# Designing a minibinder against proteasome assembly chaperone 4

A tryptophan sits on a strand of proteasome assembly chaperone 4 from Schistosomatidae, in a site rich in leucines and phenylalanines. Our 84-residue minibinder meets this surface with its second and third helices and the loop between them. Every structure and binding effect here is computed, and none is measured.

Target sequence: MTEKSDKLSLFDSHQVICDLKEYGVQVNLLFLRLNGCLFVWLGDEKSKLSGLSVCLPSQMSTTHQHSATIYSVTGASRNPFSEYEENLSCKISKRFNCPVFVSISLPYEYVTTWDNINITTQSTFGQKVEHFIFENLSTITI

Starting binder: MKKFKFLKKLKEEIEKLFREAEDADFSDHERQFFRAIHQFFAFILYANFNDGGGPPIKFSEEELEDFLESLIKFLEKMLKRYKR

Predicted structure:
């Protein structure tokens, strides 16, 4: 077969919805496989990019991964989601051994929700989202 | 449409910074870091300039300018931090 000239096929994207019924919330997820790295976006129907952080896999510096916040609409690393973005990017980067970008572009009220514990499951909103992310990433990465 | 000249200048500045990173004597880890950001930058441009059939993430023109300016500052900071 001759090469397809559709350069749009250079980006592998996967979109899913994480339905957290116990919180009454739906989180839209976008997974993007780039050559040698991953991008994970969490957002809503507005499809905005409100922040971006990155983490590299561990290397010789075994005590610390290299993470950083690249962009935040509210400015600097003081955005509450920036810390969650960096933490999540590092967890994913460690698991899949590649650089990982994470954007948590959810409404600001979800900052306080992120750590809310569900009494029945004894897990937080953020832990449930993380679990869902890892399940989906295991399916689309090797 | 009429603001594309400024966006092109920001894009050109970012590509210059990536060329600087490729020319620098970086470790494999540092080089992987800059290349990952470069791939992500290419994705953002694709999503915003090939408007149709792409991923759902869109910037307004002002948001894209803010993002690109933040990326320039970040790349300049990382280049300064890693060059010795």
């Amino acid at each position: 077969m001759t090469e397809k000239s559709d350069k749009l096929s250079l980006f592998d994207s996967h979109q899913v919805i994480c339905d957290l019924k116990e919180y009454g919330v739906q989180v839209n997820l976008l997974f993007l496989r780039l050559n040698g790295c991953l991008f994970v976006w969490l957002g809503d129907e507005k499809s905005k990019l409100s922040g971006l952080s990155v983490c590299l896999p561990s290397q010789m510096s075994t005590t610390h991964q290299h993470s950083a916040t690249i962009y935040s609409v509210t400015g600097a690393s003081r955005n509450p989601f920036s810390e969650y973005e960096e933490n999540l990017s590092c967890k994913i980067s460690k698991r899949f051994n590649c650089p990982v970008f994470v954007s948590i572009s959810l409404p600001y009220e979800y900052v306080t929700t992120w750590d809310n514990i569900n009494i029945t499951t004894q897990s937080t909103f953020g832990q449930k989202v993380e679990h869902f992310i890892f399940e989906n990433l295991s399916t689309i990465t090797i | 449409m009429k603001k594309f000249k400024f966006l092109k200048k920001l894009k050109e500045e970012i590509e210059k910074l990536f060329r600087e990173a490729e020319d620098a004597d970086f470790s494999d880890h540092e080089r992987q870091f800059f290349r990952a950001i470069h791939q992500f930058f290419a994705f953002i441009l694709y999503a915003n300039f090939n408007d149709g059939g792409g991923p759902p993430i869109k910037f307004s023109e002002e948001e894209l300018e803010d993002f690109l300016e933040s990326l320039i500052k970040f790349l300049e900071k990382m280049l300064k931090r890693y060059k010795r």

Each candidate is made from the best design so far, called the parent, and compared with it. Edits always refer to binder positions.

Candidate 1. I57V shortens a loop isoleucine that rests against the target's Leu30, Phe39, Trp41 and Leu49. The predicted effect on binding is unfavorable. Valine keeps only Trp41 and Leu49, so it is probably too short to span this hydrophobic patch.

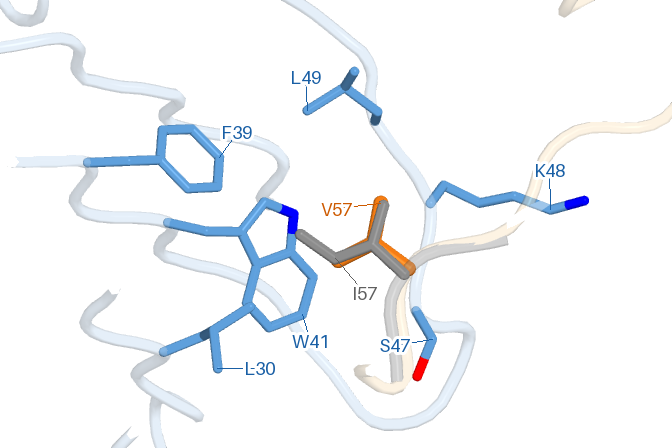
I57V beside target Leu30, Phe39, Trp41 and Leu49, with the old side chain gray, the new one orange and target residues blue. Here and below, any dashes link polar atoms that lie close in one sampled model; some don't hold up in repeat predictions, and the text doesn't count them.

Candidate 2. F74L replaces a helix 3 ring lying on the target's Ala68 and Ile70. Computed against the parent, the outcome is strongly negative. Leucine reaches only Ile70, suggesting that this stretch of strand needs a broader side chain to cover it.

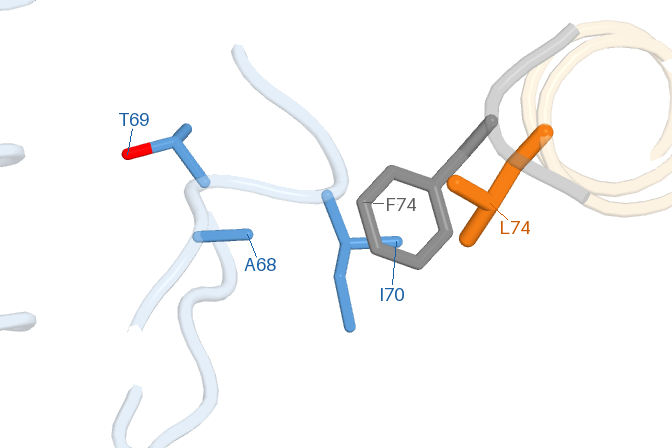
F74L beside target Ala68 and Ile70.

Candidate 3. L71D puts a charge on helix 3, where leucine just grazes the target's Ile70. The outcome is a predicted loss of binding. Aspartate grazes Ile70 too, so the contacts explain little; leucine may instead support the binder's own fold.

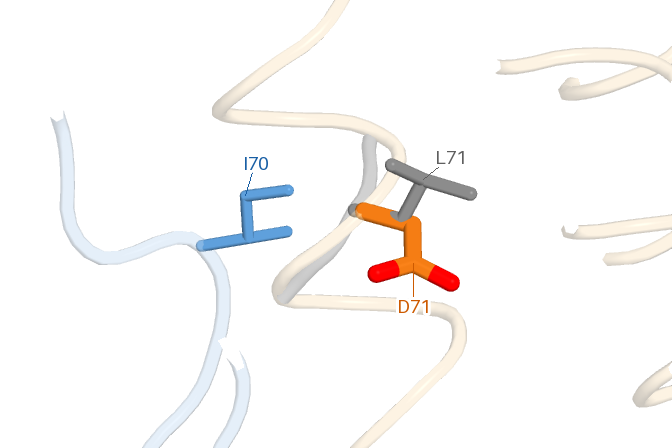
L71D beside target Ile70.

Candidate 4. P55Y replaces a loop proline that touches the target's Leu30. The computed call is favorable, and this becomes the parent. Tyrosine reaches the target's Phe11, while binder Phe33 and Phe43 gain hydrophobic contacts. The benefit may come from this wider resettling as much as from the new ring.

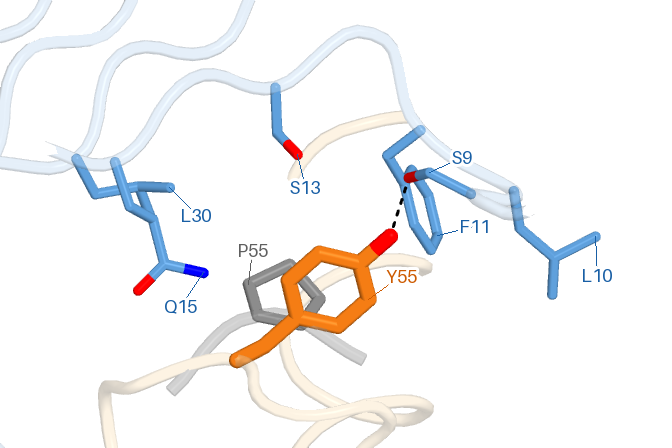
P55Y beside target Phe11 and Leu30.

Candidate 5. K58I changes a loop lysine whose backbone hydrogen-bonds to the target's Ser47 and Lys48. Against the parent, modelled binding weakens. Position 58 keeps its Ser47 bond, but the Lys48 bond goes, as does the bond from binder Ile57 to Ser47. Isoleucine branches close to the backbone and may distort the loop.

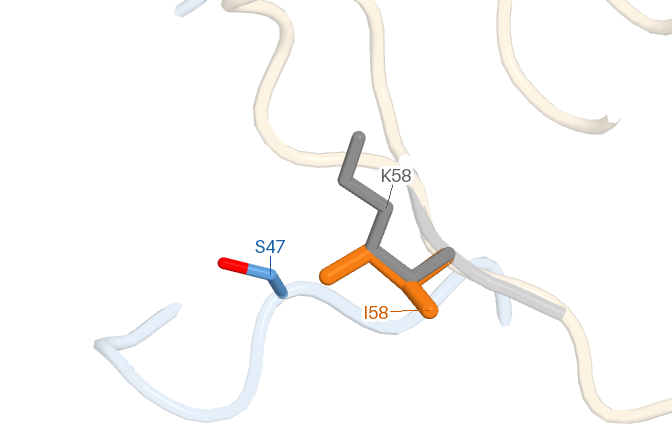
K58I beside target Ser47.

Candidate 6. Q39E charges a helix 2 glutamine that touches the target's Leu34 and hydrogen-bonds to the backbone of its Asn35. The result is a predicted loss of binding. Glutamate keeps both interactions, though several contacts elsewhere disappear. One possible cost is the partial burial of a charge.

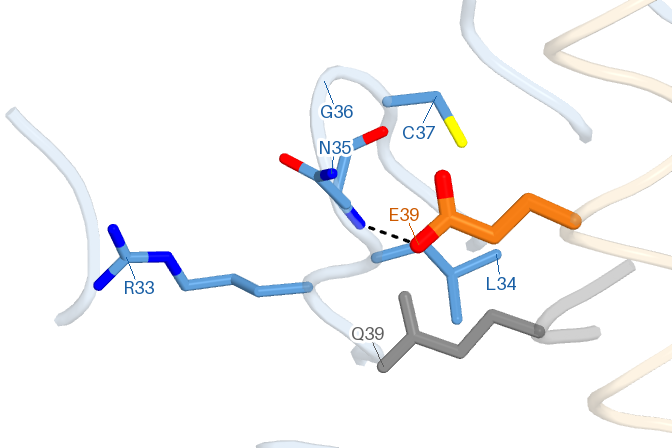
Q39E beside target Leu34 and Asn35.

Candidate 7. F67H alters a helix 3 phenylalanine nestled against the target's Leu49, Leu52 and Tyr71. The predicted effect is strongly unfavorable. Histidine gains a hydrogen bond to the Leu49 backbone but loses Leu52, and the binder shifts on the target. A polar ring seems a poor substitute in this greasy spot, even with the extra bond.

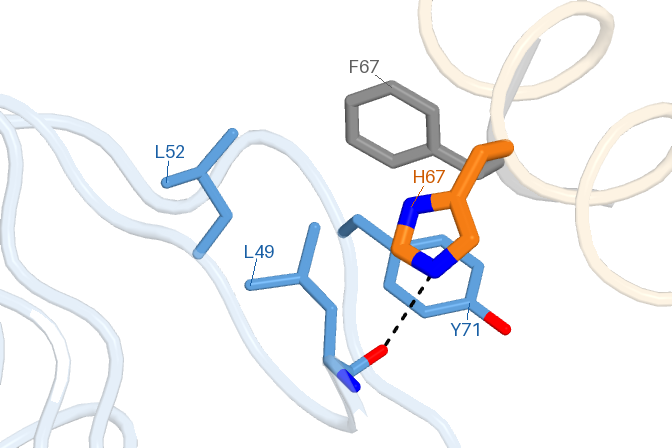
F67H beside target Leu49, Leu52 and Tyr71.

Candidate 8. F43E replaces a helix 2 ring that covers the target's Phe11, Leu30 and Leu32. Computed binding falls far below the parent's. Glutamate only brushes the target's Leu10, Phe11 and Leu34, and the binder moves. These nonpolar neighbors presumably offer a carboxylate nothing in exchange for the water it would shed.

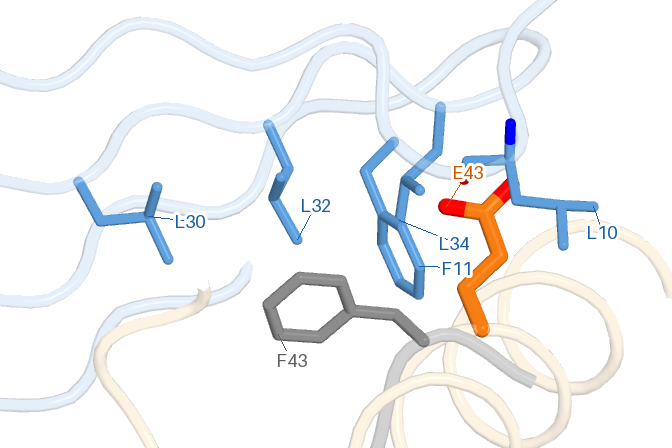
F43E beside target Phe11, Leu30 and Leu32.

Candidate 9. I57F enlarges the loop isoleucine, which now touches the target's Phe39, Trp41 and Leu49 and shares a backbone hydrogen bond with its Ser47. The outcome is a predicted loss of binding. The ring adds Leu30, but that backbone bond goes, and binder Phe43 and Tyr55 each lose a contact. The extra bulk probably displaces its neighbors.

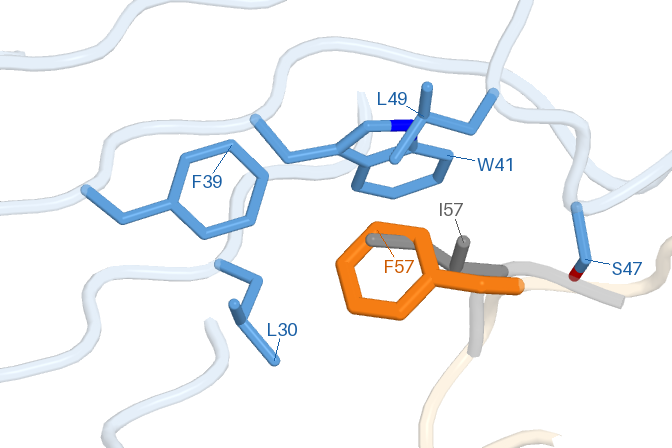
I57F beside target Leu30, Phe39, Trp41, Ser47 and Leu49.

Candidate 10. H29M changes a helix 2 histidine that touches the target's Met60. The computed call is favorable, and the edit is carried forward. Methionine keeps Met60 and adds the target's Pro57, Gln59 and Pro99. A flexible, nonpolar chain likely follows this uneven surface better than a polar ring does.

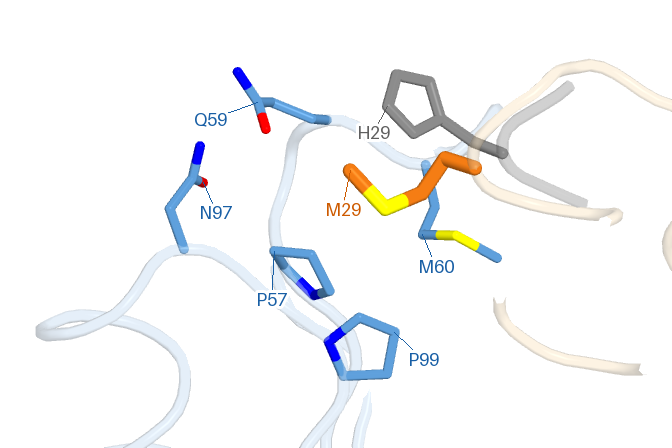
H29M beside target Pro57, Gln59, Met60 and Pro99.

Candidate 11. K58E/F74Y changes the lysine whose backbone bonds to the target's Ser47 and Lys48, and the ring now lying on its Val54 and Ile70. Against the parent, the modelled outcome is negative. Tyrosine keeps both contacts, while the loop loses the same two backbone bonds as with K58I. That casts suspicion on K58E, although neither edit is tested alone.

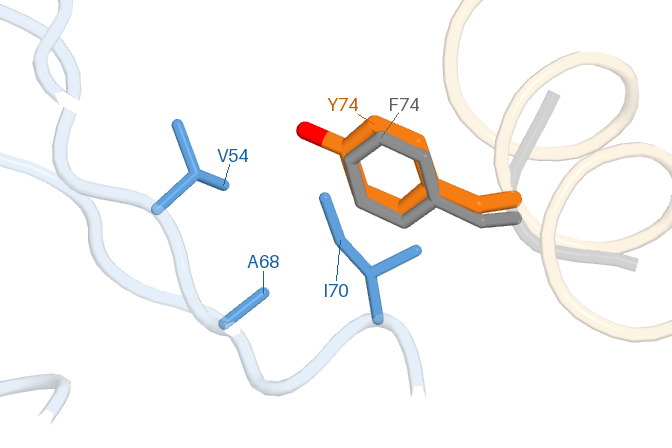
F74Y beside target Val54 and Ile70.

Candidate 12. Q32N/F40L shortens two helix 2 residues. Gln32 contacts the target's Asn35, Gly36 and Cys37, and Phe40 contacts its Leu34, Phe39 and Leu52. The outcome is a predicted gain in binding, making this the parent. Asn32 hydrogen-bonds to and rests on Asn35, while Leu40 keeps only Phe39. The contacts do not readily explain the gain, and neither edit can be credited separately.

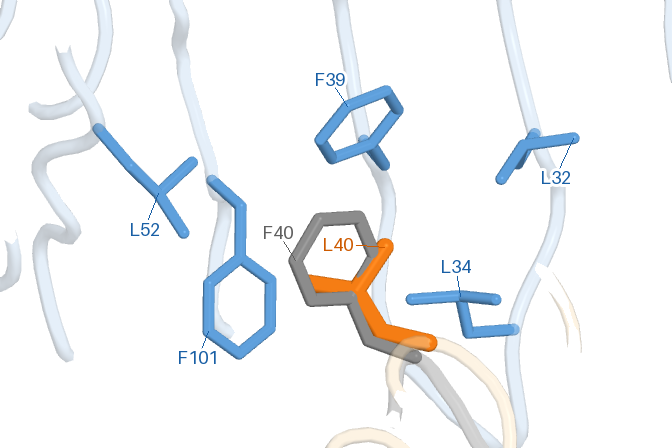
F40L beside target Leu34, Phe39 and Leu52.

Candidate 13. M29L/I57L changes the methionine now touching the target's Gln59 and Met60, and the isoleucine on its Phe39, Trp41 and Leu49. The predicted effect is neutral, so the parent stays. Leu29 keeps both partners, and Leu57 adds the target's Leu30 while preserving the backbone bond to Ser47. Similar size and hydrophobicity probably make these swaps tolerable together.

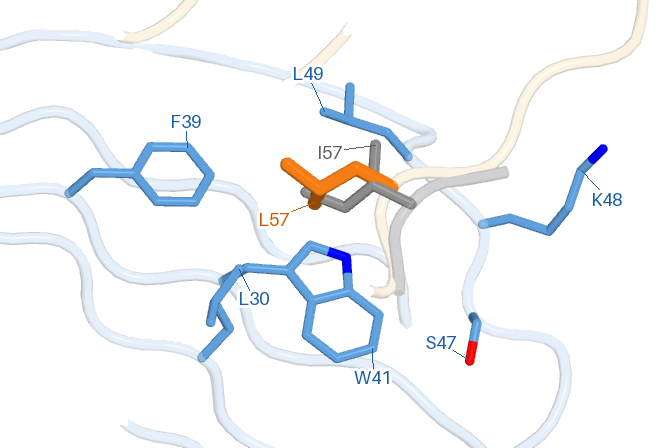
I57L beside target Leu30, Phe39, Trp41, Ser47 and Leu49.

Candidate 14. E63Q/L71A changes two helix 3 residues: a glutamate that forms a salt bridge with the target's Lys48, and the leucine that skims its Ile70. Computed binding is weaker than the parent's. Gln63 loses the bridge, Ala71 makes no lasting contact, and two loop backbone bonds go. The lost charge pair is a plausible cause, but either edit could be responsible.

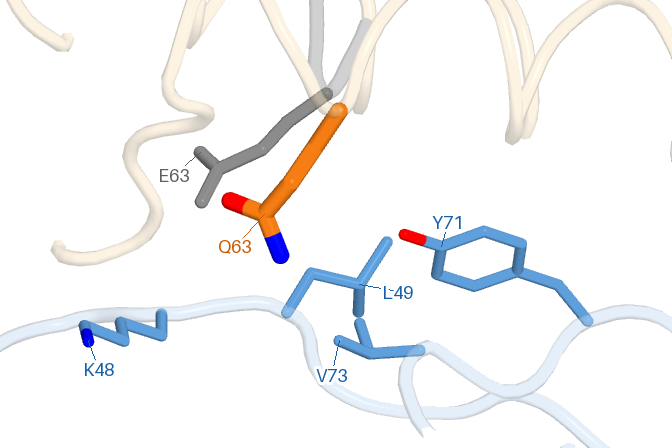
E63Q beside target Lys48, Leu49 and Tyr71.

Candidate 15. I37T/A42V alters helix 2, where Ile37 touches the target's Phe101 and Ala42 has no consistent partner. The outcome is no real change in predicted binding, and neither edit is kept. Thr37 nearly lets go of Phe101, while Val42 reaches the target's Phe11. The two effects may cancel, or both may be small.

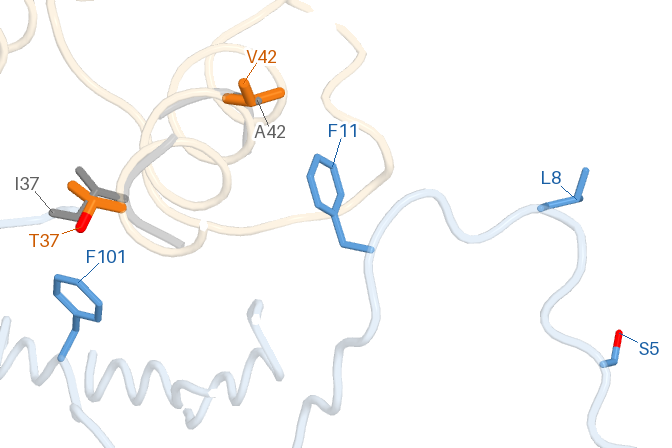
I37T and A42V with target Phe101 and Phe11.

Candidate 16. R35L replaces a helix 2 arginine that leans on the target's Asn35. The computed call is neutral, and the parent stands. Leucine makes the same contact, suggesting that the arginine's charge contributes little here.

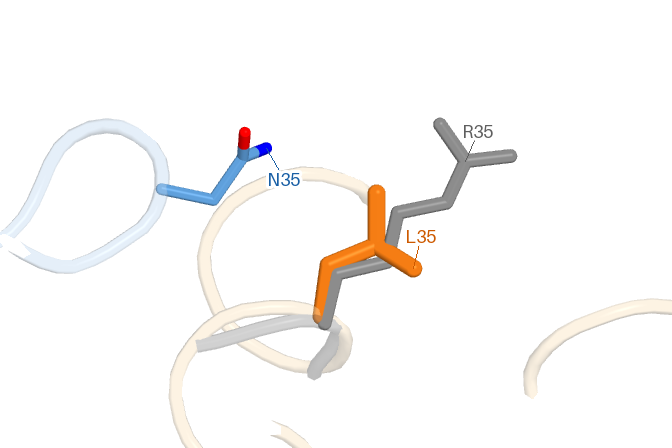
R35L beside target Asn35.

Candidate 17. Q39L/R81Q changes the glutamine that hydrogen-bonds to the target's Asn35 backbone, and a helix 3 arginine that hydrogen-bonds to its His66. Against the parent, modelled binding is flat, so the pair is dropped. Both bonds vanish, though Leu39 still touches the target's Leu34 and binder Leu40 now joins it. The bonds may be dispensable, or the new packing may compensate.

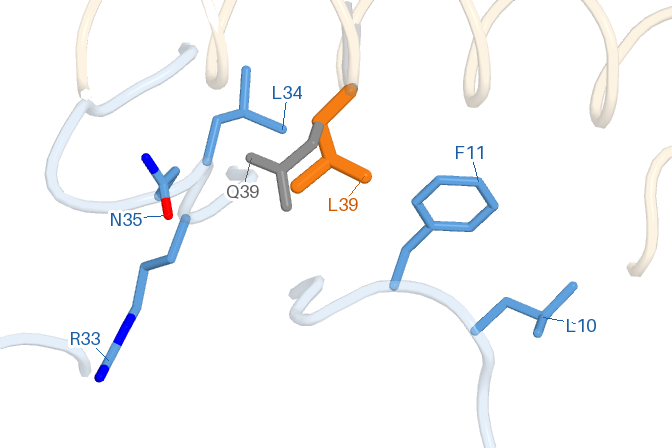
Q39L beside target Leu34 and Asn35.

Candidate 18. L71A, this time alone, trims the leucine that lightly touches the target's Ile70. The outcome is a predicted loss of binding. Alanine has no lasting target contact, and the same two loop bonds disappear as with E63Q/L71A. As L71D hints, leucine may help hold the binder in shape. This edit could account for the loss in candidate 14, leaving the salt bridge's value unsettled.

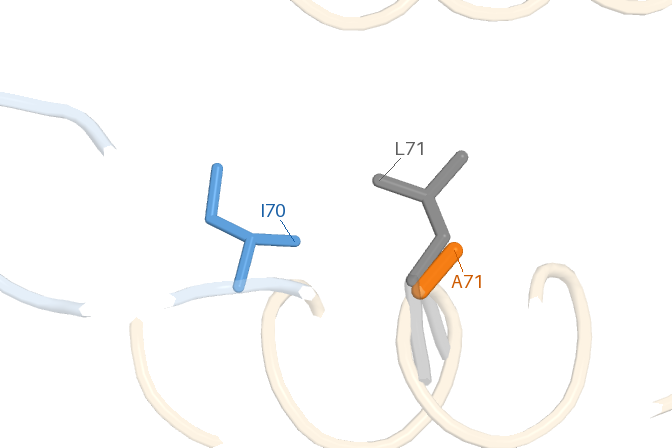
L71A beside target Ile70.

The best design is candidate 12, which carries H29M/Q32N/F40L/P55Y. It is predicted to bind far better than the start, and its interface is modelled with confidence.

Final binder: MKKFKFLKKLKEEIEKLFREAEDADFSDMERNFFRAIHQLFAFILYANFNDGGGYPIKFSEEELEDFLESLIKFLEKMLKRYKR

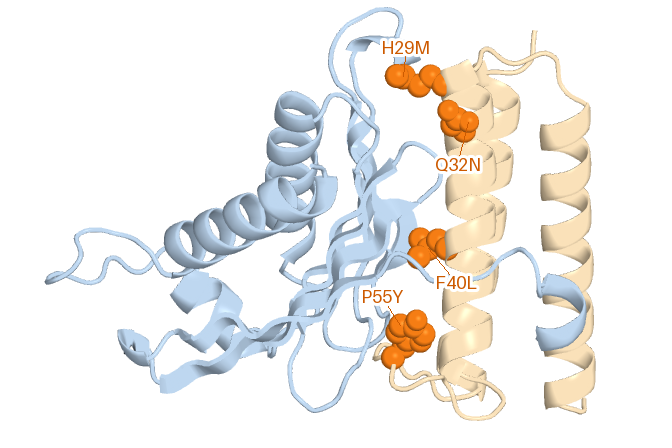
The final complex, with the target pale blue, the binder pale orange and side chains that differ from the start as orange spheres.

For this target, the predictions favor three phenylalanine anchors on the binder: Phe43 over the target's Leu30 and Leu32, Phe67 against its Leu49, Leu52 and Tyr71, and Phe74 on its Val54 and Ile70. The largest computed losses come from a charge at 43, a polar ring at 67 and a smaller side chain at 74.

In the binder's loop, they favor isoleucine, or perhaps leucine, at 57 against the target's Trp41, with valine apparently too small and phenylalanine too large. They also favor tyrosine over proline at 55, although its Phe11 contact does not persist in the final design, and lysine at 58, with the loop's backbone bonded to the target's Ser47 and Lys48.

Elsewhere on the binder, the predictions favor a flexible nonpolar residue at 29 near the target's Met60, Asn32 and Leu40 as a pair, and an uncharged residue at 39. They weigh against aspartate or alanine in place of Leu71, however little it touches the target.